# Substitutions in a minibinder against TsaE

The target was the tRNA threonylcarbamoyladenosine biosynthesis protein TsaE from Sphingomonadales.

Target sequence: MKEKRFTIIDEAAMHDFGAQLAGALKPGDWVAINGPLGAGKTVLCKAVIRHFGYTGEVSSPSYALVHHYDGAEMDFPIVHADLYRLSNIEDLEELGLDDGRDDCITLVEWAEKSGDYFGDADFELTVIPYGEGQRTVILLQRN

Starting minibinder: KIPLPVFLAIPVKGEGEYVLILLFVDPDDPEFIKEILSEIEEYKKRLSKGNEEERVEIYSEMARYLREKGAIPPLN

The predicted pose of the binder on its target:
């Protein structure tokens, strides 16, 4: 497992970082995205989703817990989960996230609430507010 | 003329640590580009010497400099 630490100077750099991260992802990968409220986790997820060709509105799925992104321009779907409002871990099974997981990329905000449900993440990011509008991103890449 | 986006991944202190910047530059103004990159190199030198508190301030100073020069977007 390799660890890298990035100081992201501003939001434009965060968008580009997300696009770079997306270039390393493939179907079957899951990405844990941790950090406090307002840190920029959804900005990062949006950048990944847009990199793979989705042109519609991207918003946090915190109320529905899960949004599915696919379209005519995409080679595979992206699943975006935000577990902030998850009441208990047993409710994860009702979301159906295991079915077809090998055929999509799964992005999970607040992934620590899932326990062992997803197994080991292929990428784990922690996004932390820093300085005057900067962010620290700590990236752990498995393998 | 539309500014050219340039993504920089600049290694700083130690292995596996970077600062990420998306610069917006005029490709027809090489002296501006040279000035910006030179100042970034000076900030990089300060970052390699500083403790964590100093590095926070150095990153904030760098962002302000780049913003004042129009090399990154203004604050929201």
């Amino acid at each position: 497992m390799k660890e890298k630490r990035f100081t992201i100077i501003d939001e434009a750099a965060m968008h580009d970082f997300g696009a770079q991260l997306a270039g390393a992802l493939k179907p079957g990968d899951w990405v844990a995205i941790n950090g406090p409220l307002g840190a920029g986790k959804t900005v990062l997820c949006k950048a990944v989703i847009r990199h793979f060709g989705y042109t519609g509105e991207v918003s946090s799925p915190s109320y529905a817990l899960v949004h599915h992104y696919d379209g005519a321009e995409m080679d595979f779907p992206i699943v975006h989960a935000d577990l902030y409002r998850l009441s208990n871990i047993e409710d994860l099974e009702e979301l159906g996230l295991d079915d077809g997981r090998d055929d999509c990329i799964t992005l999970v905000e607040w992934a620590e609430k899932s326990g062992d449900y997803f197994g080991d993440a292929d990428f784990e990011l922690t996004v932390i507010p820093y300085g005057e509008g900067q962010r620290t991103v700590i990236l752990l890449q498995r393998n | 003329k539309i500014p050219l986006p340039v993504f920089l991944a600049i290694p700083v202190k130690g292995e596996g640590e970077y600062v990420l910047i998306l610069l917006f530059v005029d490709p027809d103004d090489p002296e501006f580009i040279k000035e910006i990159l030179s100042e970034i190199e000076e900030y990089k030198k300060r970052l390699s010497k500083g403790n964590e508190e100093e590095r926070v301030e150095i990153y904030s100073e760098m962002a302000r400099y780049l913003r004042e020069k129009g090399a990154i977007p203004p604050l929201n």

All structures and effects on binding reported here were computational predictions, not measurements.

## The second strand and contacts near target Ile9

Step 1 introduced E17D in the binder's second strand, where Glu17 packed against target Arg5. The result was a predicted loss, and the starting design remained the incumbent, the best design so far. The shorter Asp17 still touched Arg5, and salt bridges appeared from binder Glu52 to Arg5 and from binder Arg67 to target Glu132. These contacts did not explain the loss.

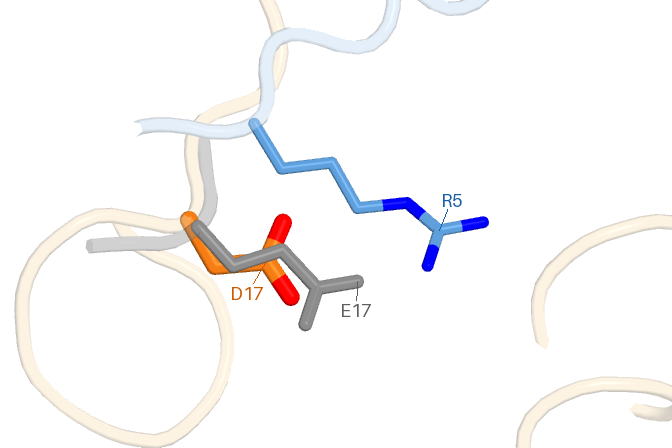
E17D beside target Arg5, with the old side chain in gray, the new one in orange and target residues in blue. Only one of the repeated predictions is pictured each time, with dashes for its possible hydrogen bonds; the discussion ignores those that don't recur across predictions.

Step 2 combined L22M+Y59S+P73Y. Binder Leu22 had rested on target Ala12, Ala13 and Asp16, Tyr59 on Thr7 and Tyr130, and Pro73 on Ala12. A large predicted loss followed, with no reliable placement of the binder. Losing an aromatic ring while altering the packing around Ala12 may have been too disruptive, but the substitutions could not be judged separately.

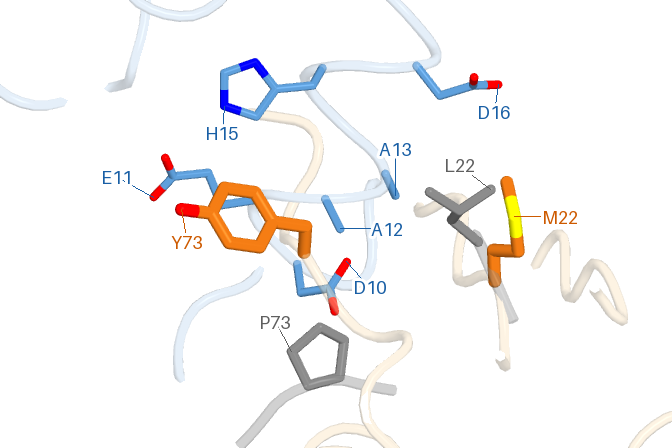
L22M and P73Y, laid onto the earlier design's pose, near target Ala12, Ala13 and Asp16.

In step 3, A63N replaced an alanine in the binder's second helix that only grazed target Ile9 and Gln134. The predicted loss was large, and the complex could not be modelled with confidence. A larger, polar side chain probably fitted poorly so close to the hydrophobic Ile9.

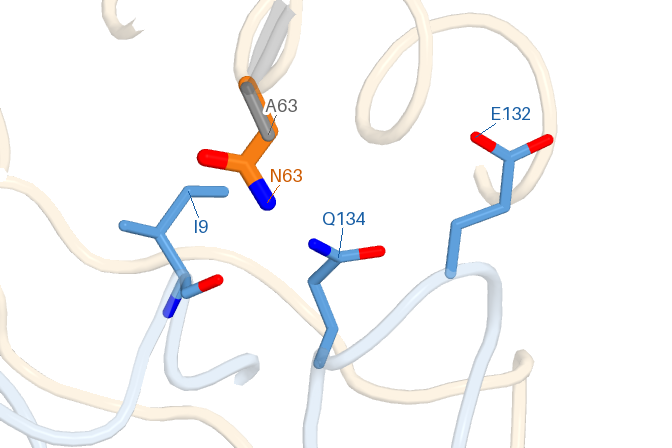
A63N, laid onto the earlier design's pose, with target Ile9, Glu132 and Gln134.

Step 4 made I72S at a binder loop residue in marginal contact with target Ile9 and Asp10. It gave a large predicted loss and left the binding mode uncertain. So light a contact hardly accounted for this, and the isoleucine may instead have supported the binder's own fold.

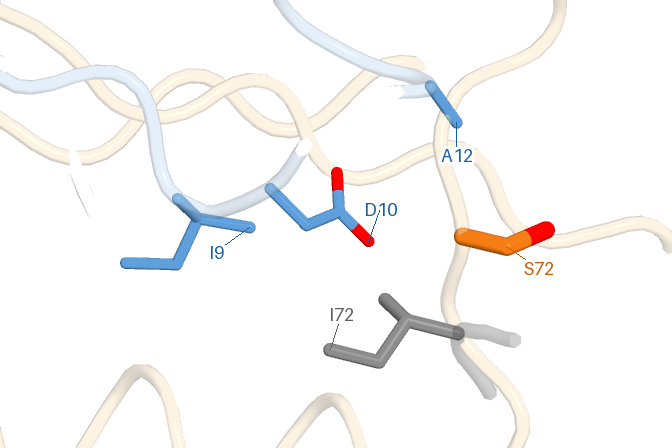
I72S, laid onto the earlier design's pose, with target Ile9, Asp10 and Ala12.

## The second helix and the strand pairing

Step 5 tested S60N in the second helix, where Ser60 packed against target Glu132. This produced a predicted gain, and the variant became the incumbent. Asn60 kept that packing and formed hydrogen bonds to the Glu132 backbone and to target Gln134, while binder Val19 gained contact with target Ile9. The amide, which reaches farther than a hydroxyl and can both donate and accept hydrogen bonds, apparently suited this polar turn.

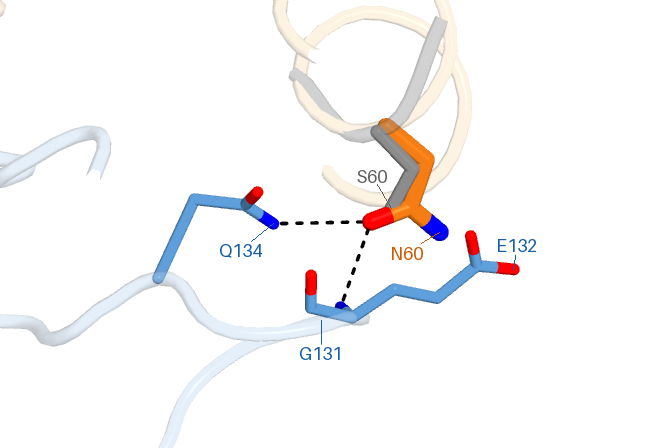
S60N with target Gly131, Glu132 and Gln134.

Step 6 applied G16P+L20A+M62L. Binder Gly16 had formed a backbone hydrogen bond with target Arg5, and Met62 had just reached target Ile9. Leu20 had packed on target Phe6, Ile8 and Phe17 while its backbone paired with Thr7 and Ile9. The set brought a predicted gain and was carried forward with Asn60.

Pro16, which has no backbone NH, made no lasting target contact. Ala20 gave up the side-chain packing but kept the pairing, Leu62 packed on Ile9, and binder Phe7 moved from target Asp16 and Gln20 to Phe6. Less bulk at position 20 may have let the strands settle together, although this step alone could not apportion the credit.

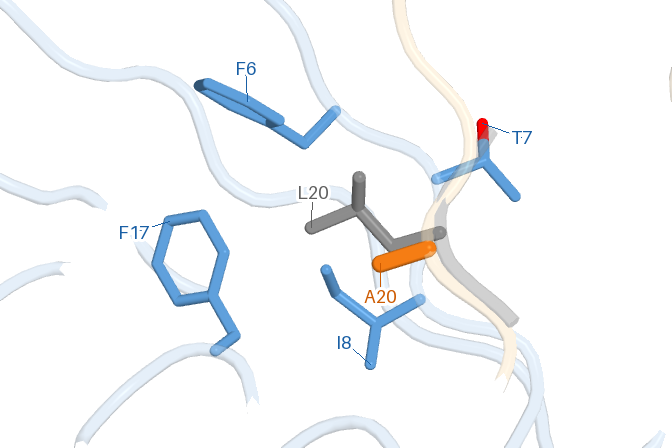
L20A with target Phe6, Thr7, Ile8 and Phe17.

Step 7 made V56E+E57K+Y59I along the second helix. Val56 had packed on target Tyr130, Tyr59 had packed on target Thr7 and Tyr130, and Glu57 had no regular partner on the target. The outcome was a large predicted loss. Glu56 added contact with target Gly131 and Ile59 with Gln134, while Lys57 stayed clear, but binder Asn60 lost its hydrogen bond to Gln134. A charge against Tyr130 and the missing ring at position 59 were both plausible causes.

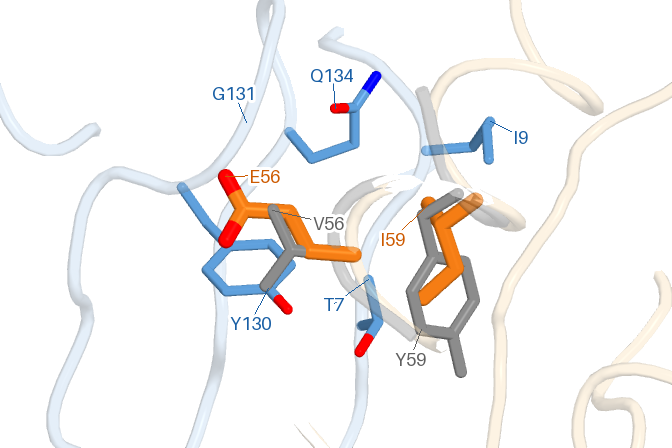
Y59I and V56E with target Thr7, Ile9, Tyr130, Gly131 and Gln134.

In step 8, K49A+E57K+I58L changed helical binder residues that had no consistent contact with the target. A predicted loss resulted. The new side chains also stayed off the target, yet packing was lost between binder Val19 and target Ile9, Tyr59 and target Tyr130, and Asn60 and target Glu132. Binder Arg67 and Leu75 gained contacts with Glu132, suggesting that the helix had shifted indirectly.

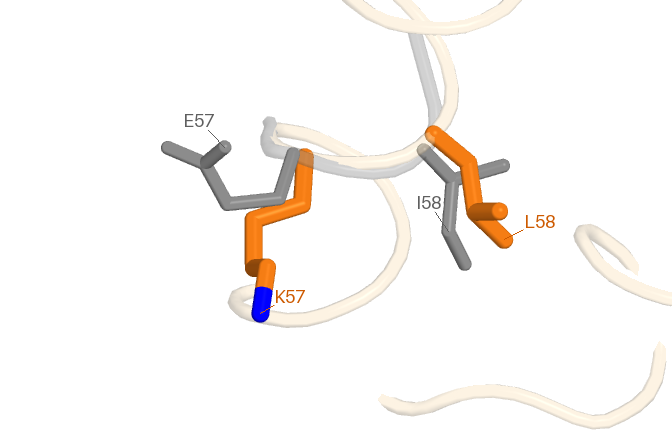
E57K and I58L, with no target residue close enough to be drawn.

Step 9 introduced V56K alone, replacing the valine that lay against target Tyr130. The variant showed a predicted loss. Lys56 packed on target Tyr130 and Gly131 and gained a backbone hydrogen bond to Tyr130, but the bond from binder Asn60 to target Gln134 disappeared. The compact, nonpolar valine probably seated the helix better than a long polar chain did.

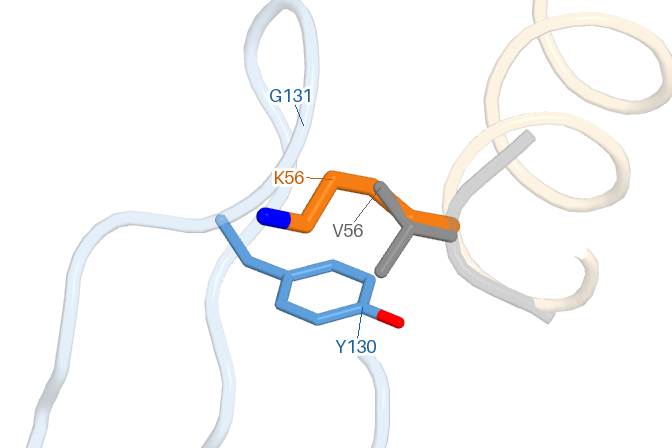
V56K with target Tyr130 and Gly131.

## The binder's strands and the target Tyr130 patch

Step 10 placed L4K in the binder's first strand, at a leucine that did not steadily touch the target. The predicted loss was large. Lys4 made no steady contact either, but binder Phe7 moved from target Phe6 to Asp16, Phe17 and Gln20. Binder Glu17 and Val19 also lost their packing on target Arg5 and Ile9, respectively. The charge may have disturbed hydrophobic packing within the binder.

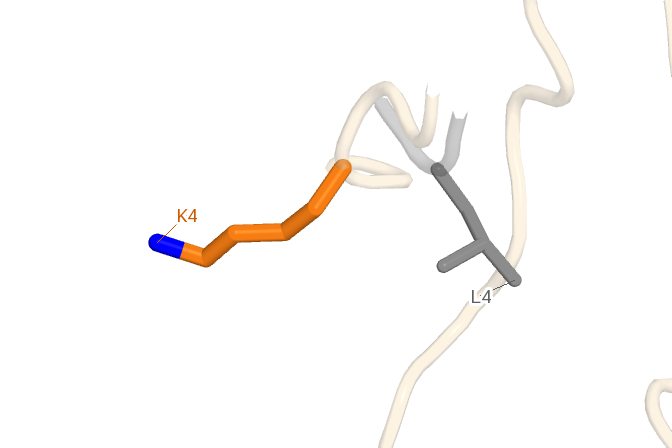
L4K, with the old binder laid onto the new pose and no target residue close enough to be drawn.

Step 11 was the reversion A20L, at an alanine whose backbone paired with target Thr7 and Ile9. It caused a large predicted loss. Leu20 kept the pairing and again packed on target Phe6, Ile8 and Phe17. However, binder Phe7 left target Phe6, Val19 left target Ile9, and Asn60 lost its bond to target Gln134. This isolated alanine as the favored residue in the incumbent, probably because leucine's bulk displaced the surrounding contacts.

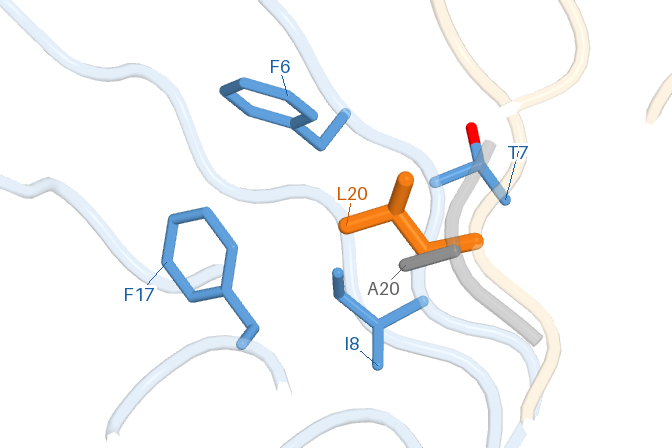
A20L with target Phe6, Thr7, Ile8 and Phe17.

Step 12 tried V56Q at the valine packed on target Tyr130. The substitution led to a predicted loss. Like lysine, Gln56 reached target Gly131 and made a backbone hydrogen bond to Tyr130, while binder Asn60 lost its bond to target Gln134. Since glutamine is neutral, length or polarity seemed a better explanation than charge alone.

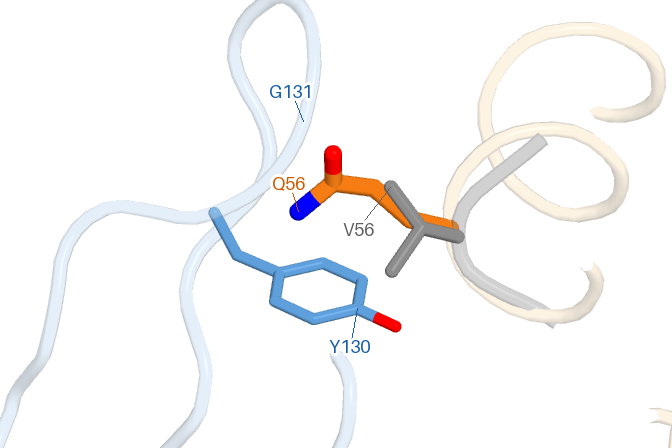
V56Q with target Tyr130 and Gly131.

Step 13 combined L4K+V56K+L75K. Binder Leu4 had stood away from the target, Val56 had packed on target Tyr130, and Leu75 had brushed target Glu132 and Gly133. Together they gave a large predicted loss. Lys56 touched Tyr130 and Gly131, Lys75 only skimmed Glu132 despite its opposite charge, and binder Phe24 lost contact with target Ala12. L4K and V56K had each been unfavorable alone and could have accounted for the result.

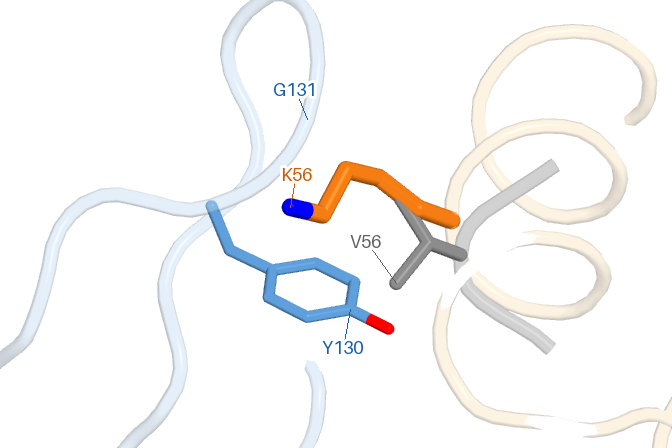
V56K, from the combined variant, with target Tyr130 and Gly131.

Step 14 made Y18A+A20K+R55A. Binder Tyr18 had packed on target Lys4 and Phe6 and paired through its backbone with Arg5 and Thr7. Ala20 had continued the pairing to Ile9, and Arg55 had lightly touched target Tyr130. The predicted loss was large, and no dependable complex emerged. Removing the ring and placing a long, charged chain near target Phe6, Ile8 and Phe17 may both have undermined the pairing.

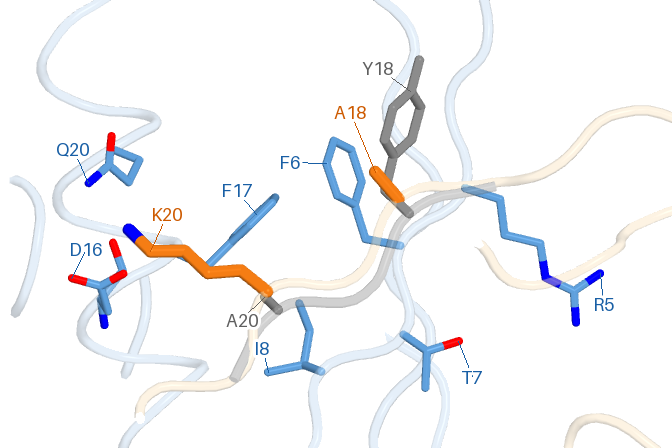
A20K and Y18A, laid onto the earlier design's pose, near target Arg5, Phe6, Thr7, Ile8 and Phe17.

## The target's strand edge and its Gly131 to Gln134 turn

Step 15 introduced A20S+N60L+L75A. Binder Ala20 had paired with target Thr7 and Ile9, and Leu75 had grazed target Glu132 and Gly133. Asn60 had packed on target Gly131 and Glu132 and hydrogen-bonded to the Glu132 backbone and Gln134. This set registered a predicted loss. Ser20 preserved the pairing and Ala75 barely reached Glu132, while Leu60 packed on target Tyr130 and Gly131 and binder Tyr59 lost contact with Tyr130. Leucine's inability to replace the amide's hydrogen bonds was a likely contributor, though it was not tested alone.

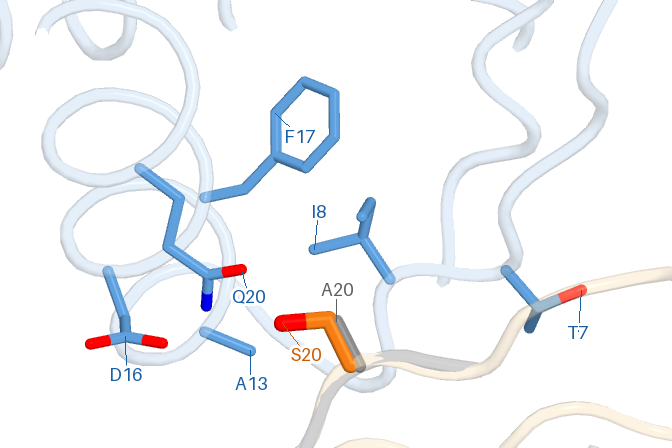
A20S with target Thr7, Ile8, Ala13, Asp16, Phe17 and Gln20.

In step 16, I21F+L22W+N60Y put aromatic rings at interface positions. Binder Ile21 had packed on target Ile9, Leu22 had packed on Ala12 and Asp16, and Asn60 had bonded to the turn at Glu132 and Gln134. A large predicted loss ensued, and the binder could not be placed reliably. The combined bulk probably exceeded the available space.

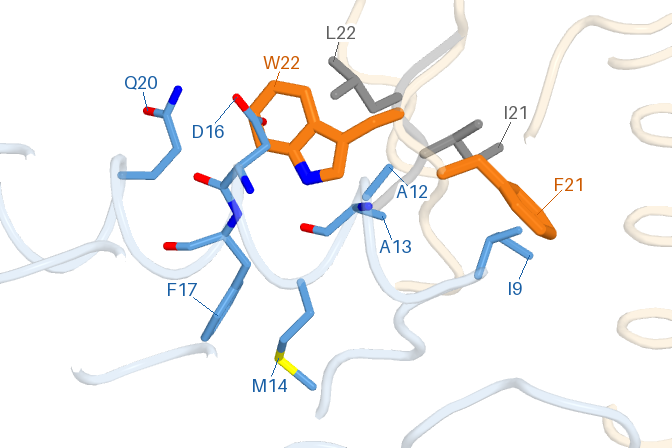
L22W and I21F, laid onto the earlier design's pose, near target Ile9, Ala12, Ala13 and Asp16.

Step 17 tested L22F+Y59V+P73H. Binder Leu22 had contacted target Ala12 and Asp16, Tyr59 had contacted Thr7 and Tyr130, and Pro73 had grazed Asp10. The variant incurred a predicted loss. Phe22 added packing on target Ala13, and His73 only brushed Asp10 and Ala12. Val59 kept Thr7 but exchanged Tyr130 for Gln134, to which binder Asn60 no longer bonded. Valine may have been too short to span the space that tyrosine filled.

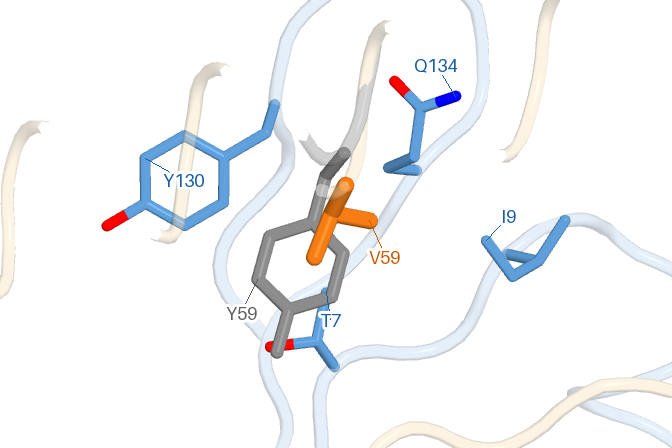
Y59V with target Thr7, Ile9, Tyr130 and Gln134.

Step 18 restored starting residues with P16G+A20L+N60S. Binder Pro16 had lacked a stable target contact, Ala20 had paired with target Thr7 and Ile9, and Asn60 had bonded to the Glu132 backbone and Gln134. The reversions produced a large predicted loss. Gly16 regained its bond to target Arg5 and Leu20 its hydrophobic packing, while Ser60 bonded to Gln134 but not to the Glu132 backbone. The result agreed with the separate tests at positions 20 and 60 and left proline's contribution unresolved.

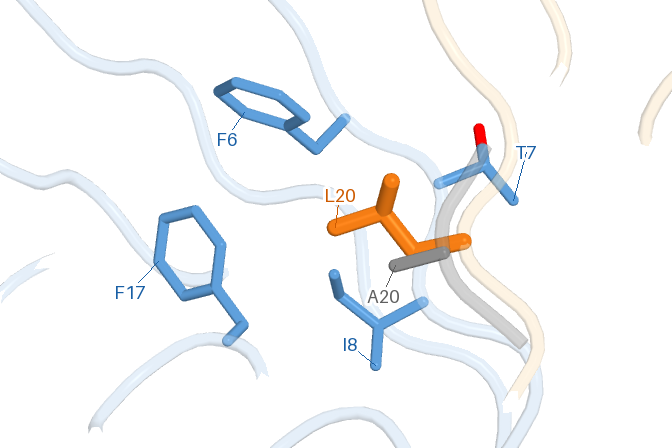
A20L, from the combined variant, with target Phe6, Thr7, Ile8 and Phe17.

Step 19 applied Y18F+Y59W+L75M. Binder Tyr18 had packed on target Lys4 and Phe6 within the strand pairing, Tyr59 had packed on Thr7 and Tyr130, and Leu75 had skimmed Glu132 and Gly133. The predicted loss was large. Phe18 and Met75 reproduced the old contacts, while Trp59 and binder Ala63 gained contact with target Ile9 and Val19 lost it. Crowding by tryptophan or the missing tyrosine hydroxyls may have mattered, but the contacts did not clearly explain so large an effect.

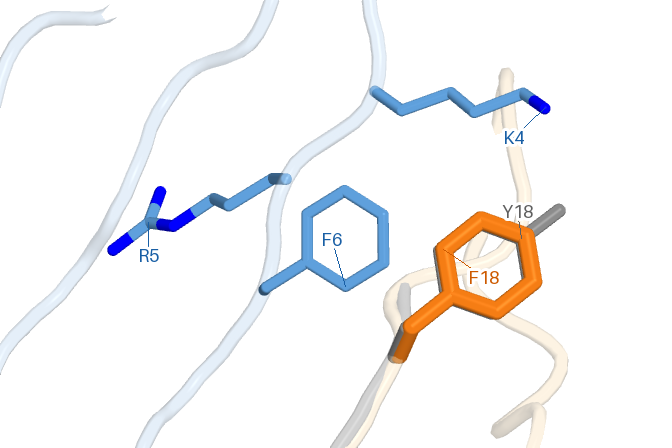
Y18F with target Lys4, Arg5 and Phe6.

## The interface as a whole

The best design was the incumbent from step 6, carrying G16P+L20A+S60N+M62L. It showed a large predicted gain over the start, and its interface was modelled with confidence.

Final minibinder: KIPLPVFLAIPVKGEPEYVAILLFVDPDDPEFIKEILSEIEEYKKRLSKGNEEERVEIYNELARYLREKGAIPPLN

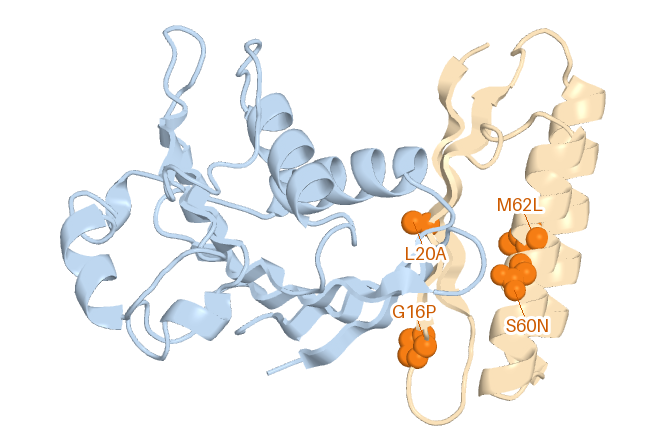
The final complex, with the target in pale blue, the binder in pale orange and side chains that differ from the start as orange spheres.

The predictions favored a binder strand paired with the target's edge, through backbone hydrogen bonds from Tyr18 and Ala20 to target Arg5, Thr7 and Ile9. Position 20 did best with a small side chain, even though leucine touched more of the target, and glutamate was preferred to aspartate at position 17. Nonpolar residues surrounded the pairing. Binder Val19, Ile21 and Leu62 covered target Ile9, Phe7 and Tyr18 met target Phe6, and Leu22 and Phe24 rested on target Ala12.

On the second helix, the predictions favored compact, nonpolar Val56 against target Tyr130 and the Asn60 amide against the Glu132 backbone and Gln134. Tyr59 spanned target Thr7 and Tyr130, and every variant replacing it lost ground, though always alongside other substitutions. Binder Glu52 and Arg64 formed salt bridges with target Arg5 and Glu132, respectively, but were not tested.

The predictions disfavored bulk at binder position 20, long polar side chains at 56, asparagine in place of Ala63, and the joint introduction of aromatics at 21, 22 and 60. They also penalized polar replacements for binder Leu4 and Ile72, which made little or no contact with the target. Overall, they favored preserving the strand pairing and the fit of the helix over adding contacts.